The starting design is a minibinder of 93 residues, built from helices and strands, and modelling finds no settled place for it on its target. That target is a Sesamum protein, the Retrovirus-related Pol polyprotein from transposon TNT 1-94-like beta-barrel domain-containing protein.

Target sequence, possibly a single domain: MHVCADKSLFVSYQSISGRTVSMGNSSTAEVLGTGNEDLKFPLGRILSLKRVHHVPTVRRNIISGFAIVSEGYELAFKFNKVVIQQFGIFVSKGYLDDGLFKVRIENNNKTDVSDSIVLNVESSTL

Starting binder sequence: MSEKLRKEAEEFLKEIFKLFRSKGDKSDEEFERIIDKALDKILEFLDKFKDEKELEKFLNYLANTNPPYRHGDFEFKVKKDENGNLWFVLKRV

The two are predicted to dock like this:
């Protein structure tokens, strides 16, 4: 399941109420909406995410490894690196940091490239 | 010395084999759970190594003993790229 704190990343959005998700540490968080999201990477590459849950209180955005592979992307892992590809074409990369694979995004008007999206490879509940 | 690494390789392979050996029809939820567990095991395993050379020895061992695994439409394998680097690859076939 994909989770995103930043509403500005959604290309489509439907507000909802009365829903929560469980985080892996027994906490819960409120879901304010759902929608689709296009993550932009260098060289015009786009990672398209469907059925993203808008959860403003999460500390990091989350990409579901199962969900993107189900959409036809490939995940390749080597040492501390993960690469996301589609049809053999490079889309994005991430690195293992603090026990999590973190994929960096570069939005059009941002100068801070420290933001990252966590690739969820755990079977934790949502 | 390499005995510890070899034992870890064998245990990792056994765990992955258990996840991917299942045959027959699975619900979408059960199938997702198998893939998520496999990804969790890859993450745990990669996080053990702080030395790239140590991991490369292990990946070479896996590449020589490892058949491709399939479950439903998904395939997990070890792949060698143009430069001789070894990767764990999860894709839909």
């Amino acid at each position: 399941m994909h989770v995103c704190a930043d509403k500005s990343l959604f290309v489509s959005y439907q507000s909802i109420s009365g829903r929560t998700v469980s985080m892996g540490n027994s906490s819960t968080a409120e879901v304010l909406g759902t929608g689709n999201e296009d993550l932009k990477f260098p060289l015009g590459r786009i990672l398209s995410l469907k059925r993203v849950h808008h959860v403003p209180t999460v500390r990091r955005n989350i990409i579901s490894g199962f969900a993107i592979v189900s959409e036809g992307y490939e995940l390749a892992f080597k040492f501390n690196k993960v690469v996301i590809q589609q049809f053999g074409i490079f889309v994005s990369k991430g690195y293992l940091d603090d026990g999590l694979f973190k994929v960096r995004i570069e939005n059009n008007n941002k100068t801070d490239v420290s933001d990252s999206i966590v690739l969820n490879v755990e079977s934790s509940t949502l | 010395m390499s005995e510890k690494l070899r034992k870890e390789a064998e245990e990792f392979l056994k765990e992955i084999f258990k996840l991917f050996r299942s045959k027959g029809d699975k619900s979408d939820e059960e199938f997702e759970r198998i893939i998520d567990k496999a990804l969790d095991k890859i993450l745990e395993f990669l996080d053990k190594f702080k030395d790239e050379k140590e991991l490369e020895k292990f990946l070479n061992y896996l590449a020589n003993t490892n058949p491709p695994y399939r479950h439903g439409d998904f395939e997990f394998k070890v792949k060698k790229d143009e430069n001789g680097n070894l990767w764990f690859v999860l894709k839909r076939v």

Every structure here is computed, and every verdict on binding is a prediction from a modelled interface, not a measurement. All mutations are in the binder, and target residues are always identified as such.

Is predicted binding lower or higher after Phe31Ala? Much higher. The binder now takes a definite position, with Ala31 in its second helix resting against target Phe66. The original ring may have been too bulky to let that helix settle. This design becomes the current lead, which each trial modifies and is compared with until another replaces it.

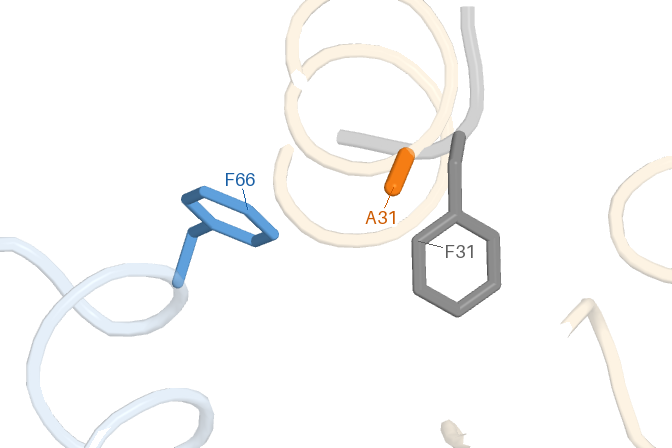
Phe31Ala beside target Phe66, with the old side chain gray, the new one orange and target residues blue. Only one of the repeated predictions is pictured each time, with dashes for its possible hydrogen bonds; a bond that most other predictions lack is treated as absent in the text.

Should Leu39Phe with Glu52Gln be considered a gain-of-binding variant? No, it loses much of its predicted binding. In the second helix, Phe39 keeps leucine's contacts with target Gly65 and Phe77 and adds target Leu75 and Val121, but binder Leu43 and Asp47 each lose a contact. In the third helix, uncharged Gln52 gives up a salt bridge to target Lys78 and only grazes target Phe79. Either mutation could be responsible.

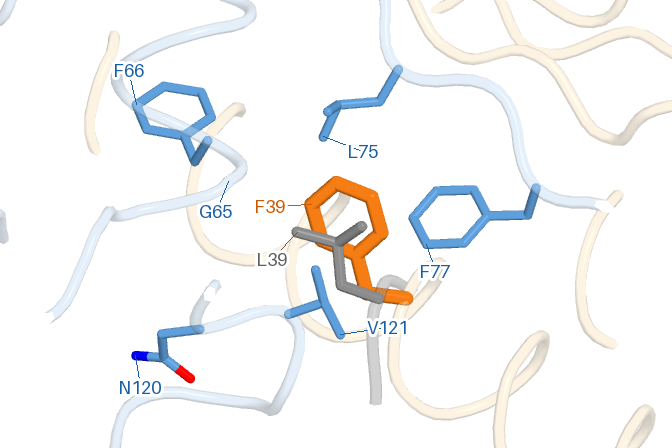
Leu39Phe among target Gly65, Phe66, Leu75, Phe77 and Val121.

True or false: Asp28His with Phe88His would cost the binder some binding. True, the predicted loss is large. His28, in the second helix, meets target Phe66 more fully than aspartate does. His88, in the third strand, keeps the backbone hydrogen bond to target Phe77 but no longer packs against it, suggesting that a polar ring suits this spot poorly.

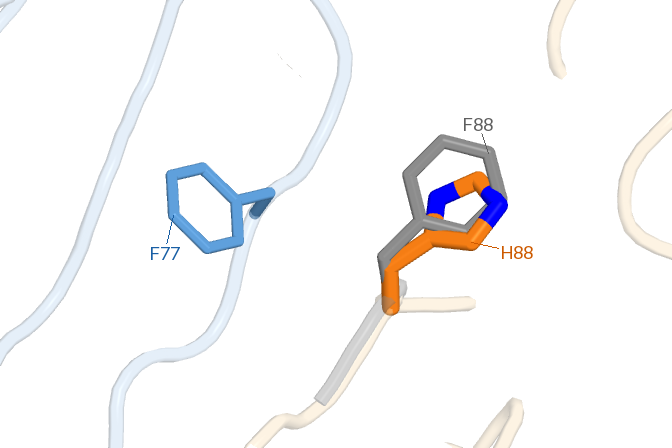
Phe88His beside target Phe77.

What does Leu46Asp do to affinity for the target? It sharply reduces predicted affinity. Leu46, in the second helix, lies against target Phe77 and Phe79, whereas aspartate reaches only the latter. The helix also loses contacts with target Gly65, Leu96 and Gly99, and a new hydrogen bond from binder Asn85 to target Lys78 does not compensate. Burying a charge beside aromatic rings is probably costly.

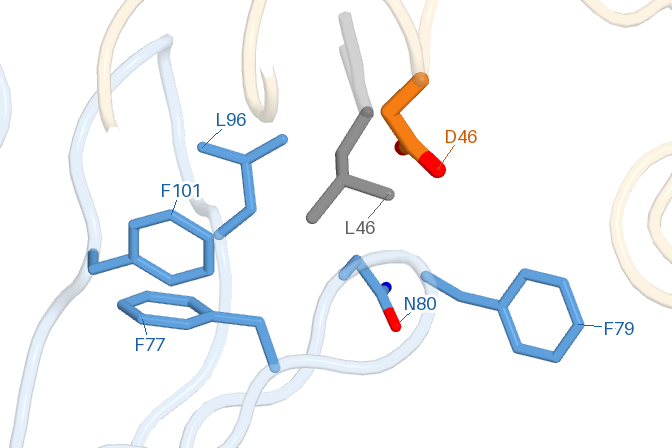
Leu46Asp among target Phe77, Phe79, Leu96 and Phe101.

Would you expect Ala31Met with Phe74Trp to loosen this binder's hold? Yes, the modelled hold loosens greatly. Despite its length, Met31 makes less contact with target Phe66 than alanine does. Trp74, in the second strand, meets target Phe66, Val69 and Ser70 just as phenylalanine does. A need for something small at binder position 31 would fit the first trial, though tryptophan may share the blame.

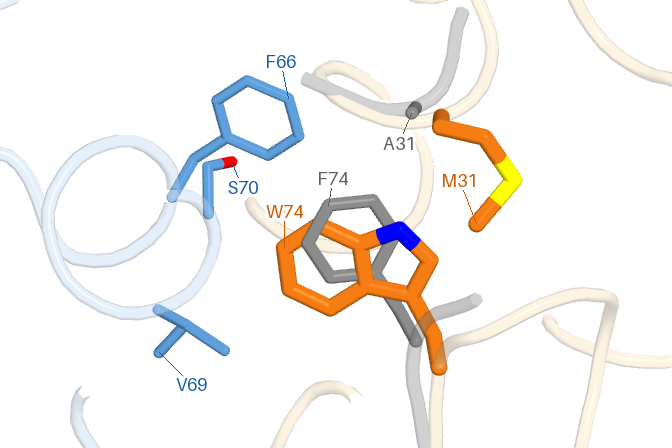
Phe74Trp and Ala31Met with target Phe66, Val69 and Ser70.

Does Leu39Phe with Leu43Tyr confer improved recognition of the target? No, predicted recognition is far worse. Phe39 again adds target Leu75 and Val121. One helical turn along, Tyr43 keeps target Phe101 but trades target Leu96 and Gly99 for Phe77 and Val121, and binder Asp47 also leaves target Leu96. Two added rings may crowd this face of the helix.

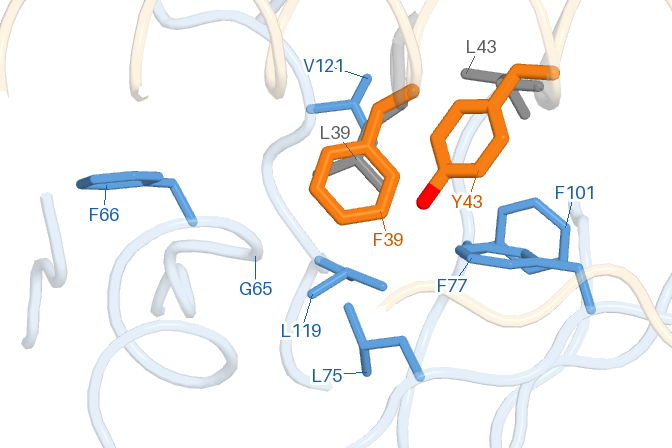
Leu39Phe and Leu43Tyr among target Gly65, Leu75, Phe77, Phe101 and Val121.

Is predicted binding lower or higher after Ile35Gln? Much lower. Ile35, in the second helix, sits against target Phe66, and with glutamine there the binder can no longer be placed reliably. A polar amide is probably a poor substitute for branched hydrocarbon against that ring.

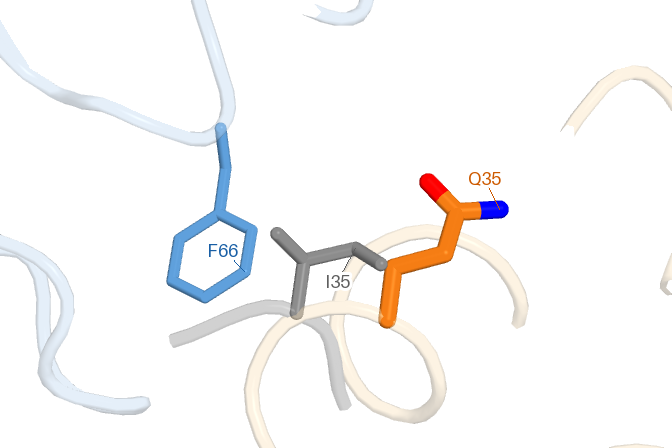
Ile35Gln beside target Phe66.

Should Trp87Tyr be considered a gain-of-binding variant? No, it is predicted to lose binding. Trp87, in the third strand, spans target Ala76, Phe77, Lys78 and Val83, while tyrosine covers only target Ala76 and Lys78. Other contacts go too, including the salt bridge from binder Glu52. The broader ring appears to steady this whole region.

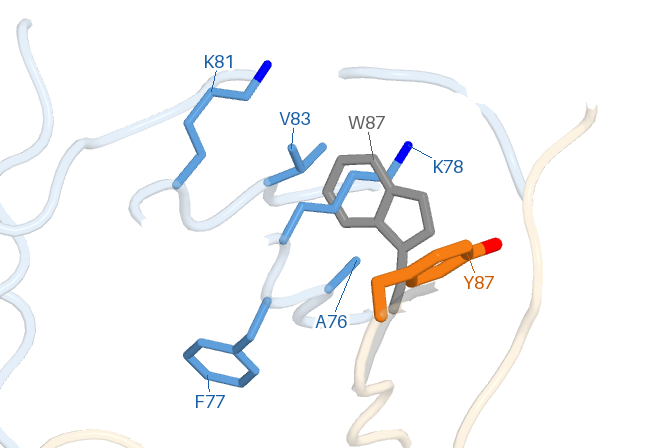
Trp87Tyr with target Ala76, Phe77, Lys78 and Val83.

True or false: Glu52Gly with Phe74Trp would cost the binder some binding. True, much of the predicted binding is lost, and no dependable arrangement on the target remains. Glycine cannot replace glutamate's salt bridge to target Lys78, and it tends to destabilize helices. Tryptophan's effect near target Phe66, Val69 and Ser70 again cannot be separated out.

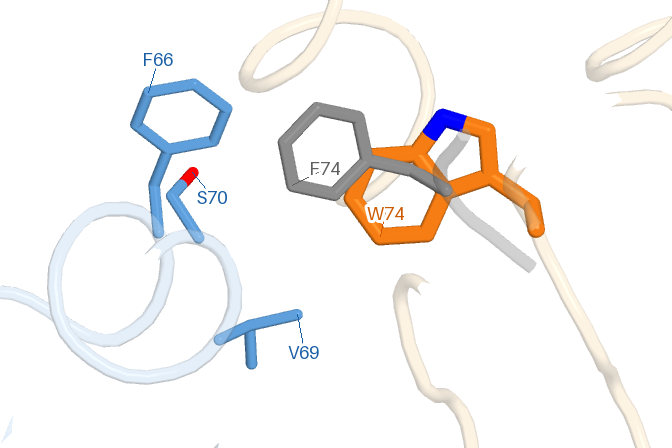
Phe74Trp with target Phe66, Val69 and Ser70.

What does Glu52Ser with Lys91Arg do to affinity? It reduces predicted affinity. Ser52 loses the salt bridge to target Lys78 and hardly reaches target Phe79, while Arg91, in the third strand, leans on target Glu74 as lysine does. The missing glutamate is the likelier cause, although it is not tested alone.

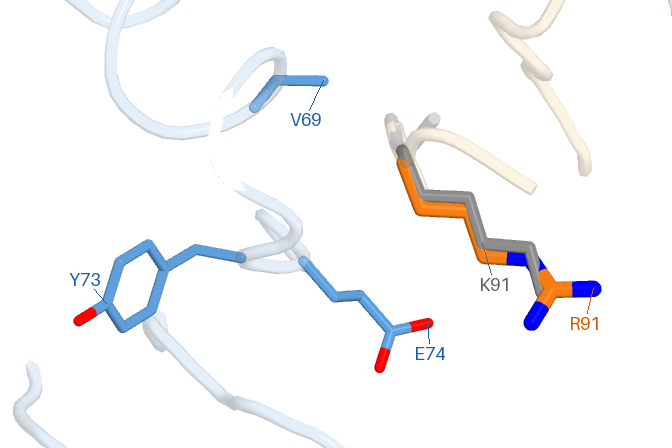
Lys91Arg with target Val69, Tyr73 and Glu74.

Would you expect Leu43Ala to loosen the binder's hold? No, the modelled hold is about the same. Alanine keeps contact with target Phe101 while giving up target Leu96 and Gly99, so those two contacts seem dispensable. The current lead retains Leu43.

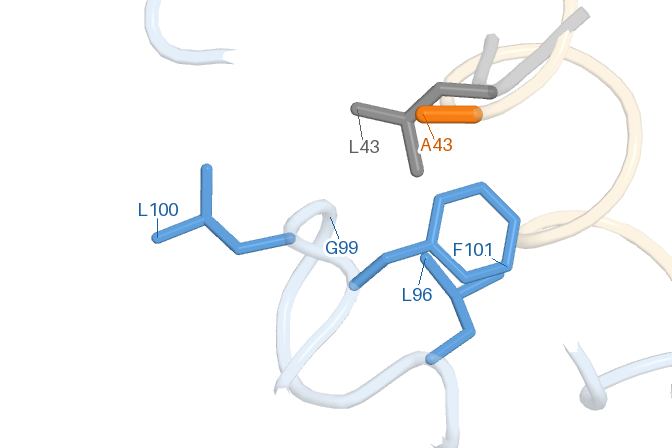
Leu43Ala with target Leu96, Gly99, Leu100 and Phe101.

Does Leu39Met confer improved recognition of the target? No, predicted recognition is essentially unaffected. Methionine keeps target Gly65 and Phe77 and adds target Leu75 and Leu119, while binder Leu90 gains target Phe77. A flexible nonpolar chain seems acceptable here, but the extra contacts bring no clear benefit, and the mutation is not kept.

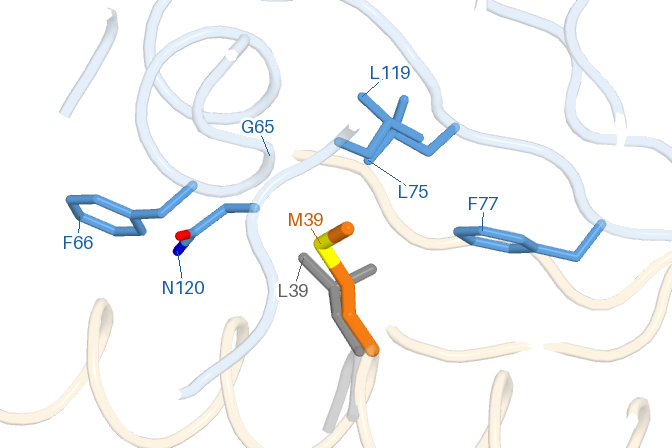
Leu39Met among target Gly65, Leu75, Phe77 and Leu119.

Is predicted binding lower or higher after Asp28Arg with Phe88Ile? Higher. Arg28 lies against target Phe66, which aspartate only brushes, although it brings a like charge near target Arg51. Ile88 preserves both the backbone hydrogen bond and the packing with target Phe77. The gain could come from arginine's long chain, isoleucine's fit or both. The two mutations join Ala31 in the current lead.

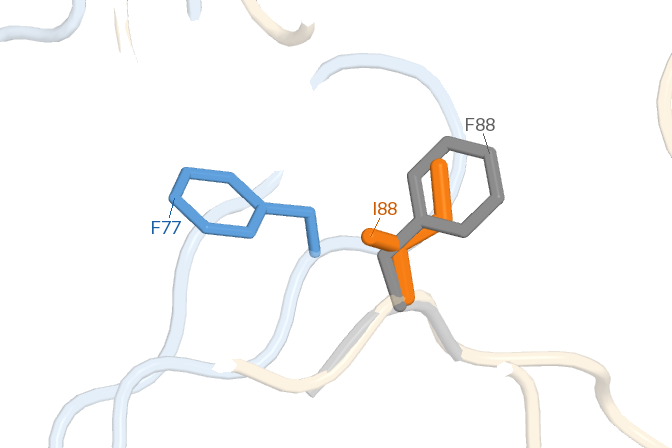
Phe88Ile beside target Phe77.

Should Glu32Asp with Phe74Lys be considered a gain-of-binding variant? No, predicted binding falls steeply. Asp32, in the second helix, stays on target Phe66 and adds a hydrogen bond to target Ser70. Lys74 keeps target Val69 and Ser70 but loses target Phe66, as do binder Arg28 and Ala31. Binder Asp36 gains contact with that ring, but probably cannot replace its lost nonpolar cover.

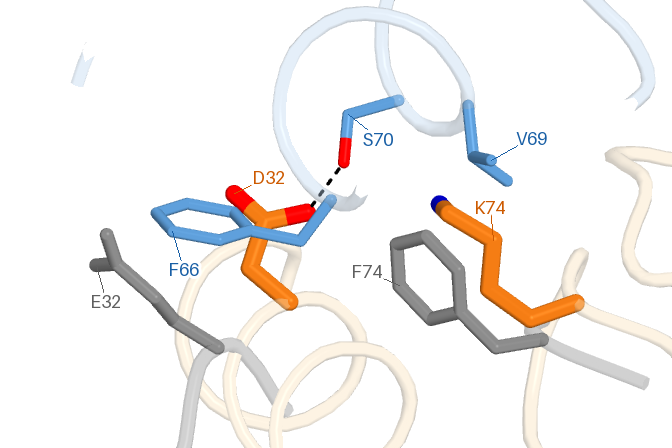
Phe74Lys and Glu32Asp with target Phe66, Val69 and Ser70.

True or false: Phe49Met with Arg92Lys would cost the binder some binding. False, predicted binding is about the same. Met49, in a loop, still rests on target Phe79. Lys92, in the third strand, still meets target Val69 and Ser70 and hydrogen bonds to the latter's backbone. Both mutations preserve the general chemistry, and neither is carried forward.

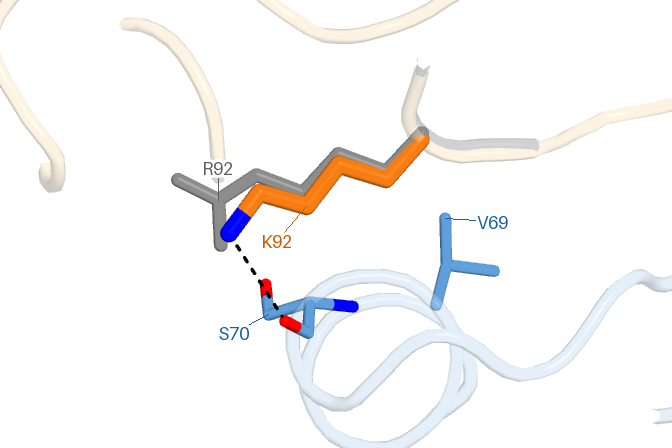
Arg92Lys with target Val69 and Ser70.

What does Arg28His with Ile88Gln do to affinity? It lowers predicted affinity. His28 stays on target Phe66 without the like-charge pairing with target Arg51. Gln88 keeps the backbone hydrogen bond to target Phe77 but loses the packing, as His88 does. This suggests binder position 88 needs a nonpolar side chain, though both trials also contain His28.

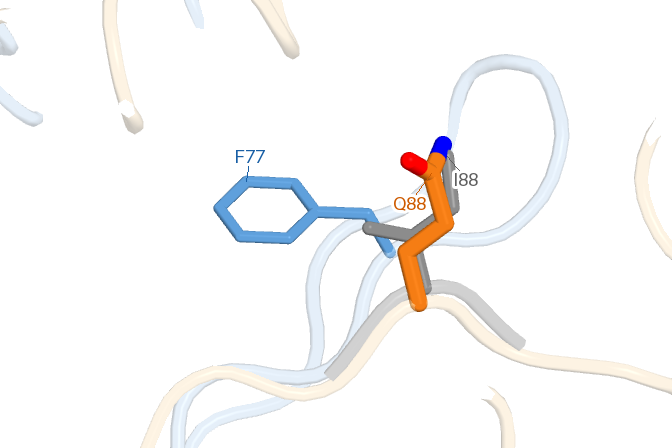
Ile88Gln beside target Phe77.

The best design overall carries Asp28Arg, Phe31Ala and Phe88Ile. It has a confidently modelled interface and is predicted to bind far better than the start.

Its sequence: MSEKLRKEAEEFLKEIFKLFRSKGDKSREEAERIIDKALDKILEFLDKFKDEKELEKFLNYLANTNPPYRHGDFEFKVKKDENGNLWIVLKRV

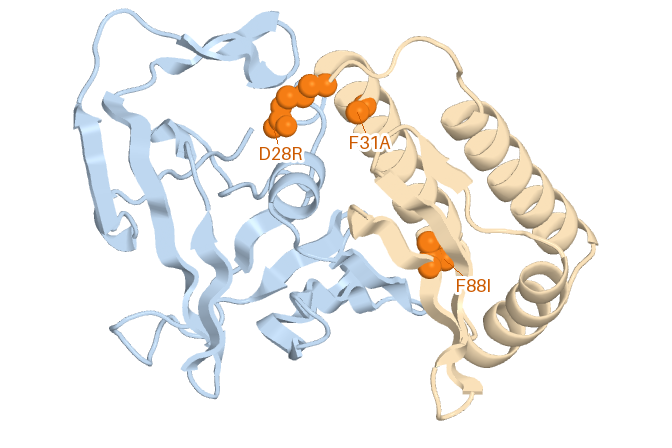
The final complex, with the target pale blue, the binder pale orange and the side chains that differ from the start as orange spheres.

The predictions favor a binder that covers target Phe66, Phe77 and Phe79 with nonpolar side chains of suitable size. Around target Phe66, that means a small residue such as alanine at binder position 31, a hydrophobic one at 35 and probably phenylalanine at 74, with arginine accepted at 28. Around target Phe77 and Phe79, they favor binder Leu46, the broad ring of Trp87 and probably a nonpolar residue at 88. Backbone hydrogen bonds join binder Ile88 and Leu90 to target Phe77 and Leu75, and binder Glu52 appears worth keeping for its salt bridge to target Lys78.

The predictions tolerate binder Met39, Ala43, and Met49 together with Lys92. They disfavor a polar residue at binder position 35, a negative charge at 46 and bulk at 31. On the weaker evidence of paired mutations, they also disfavor aromatic rings at binder positions 39 and 43, polar residues at 88, and replacing Glu52 or Phe74.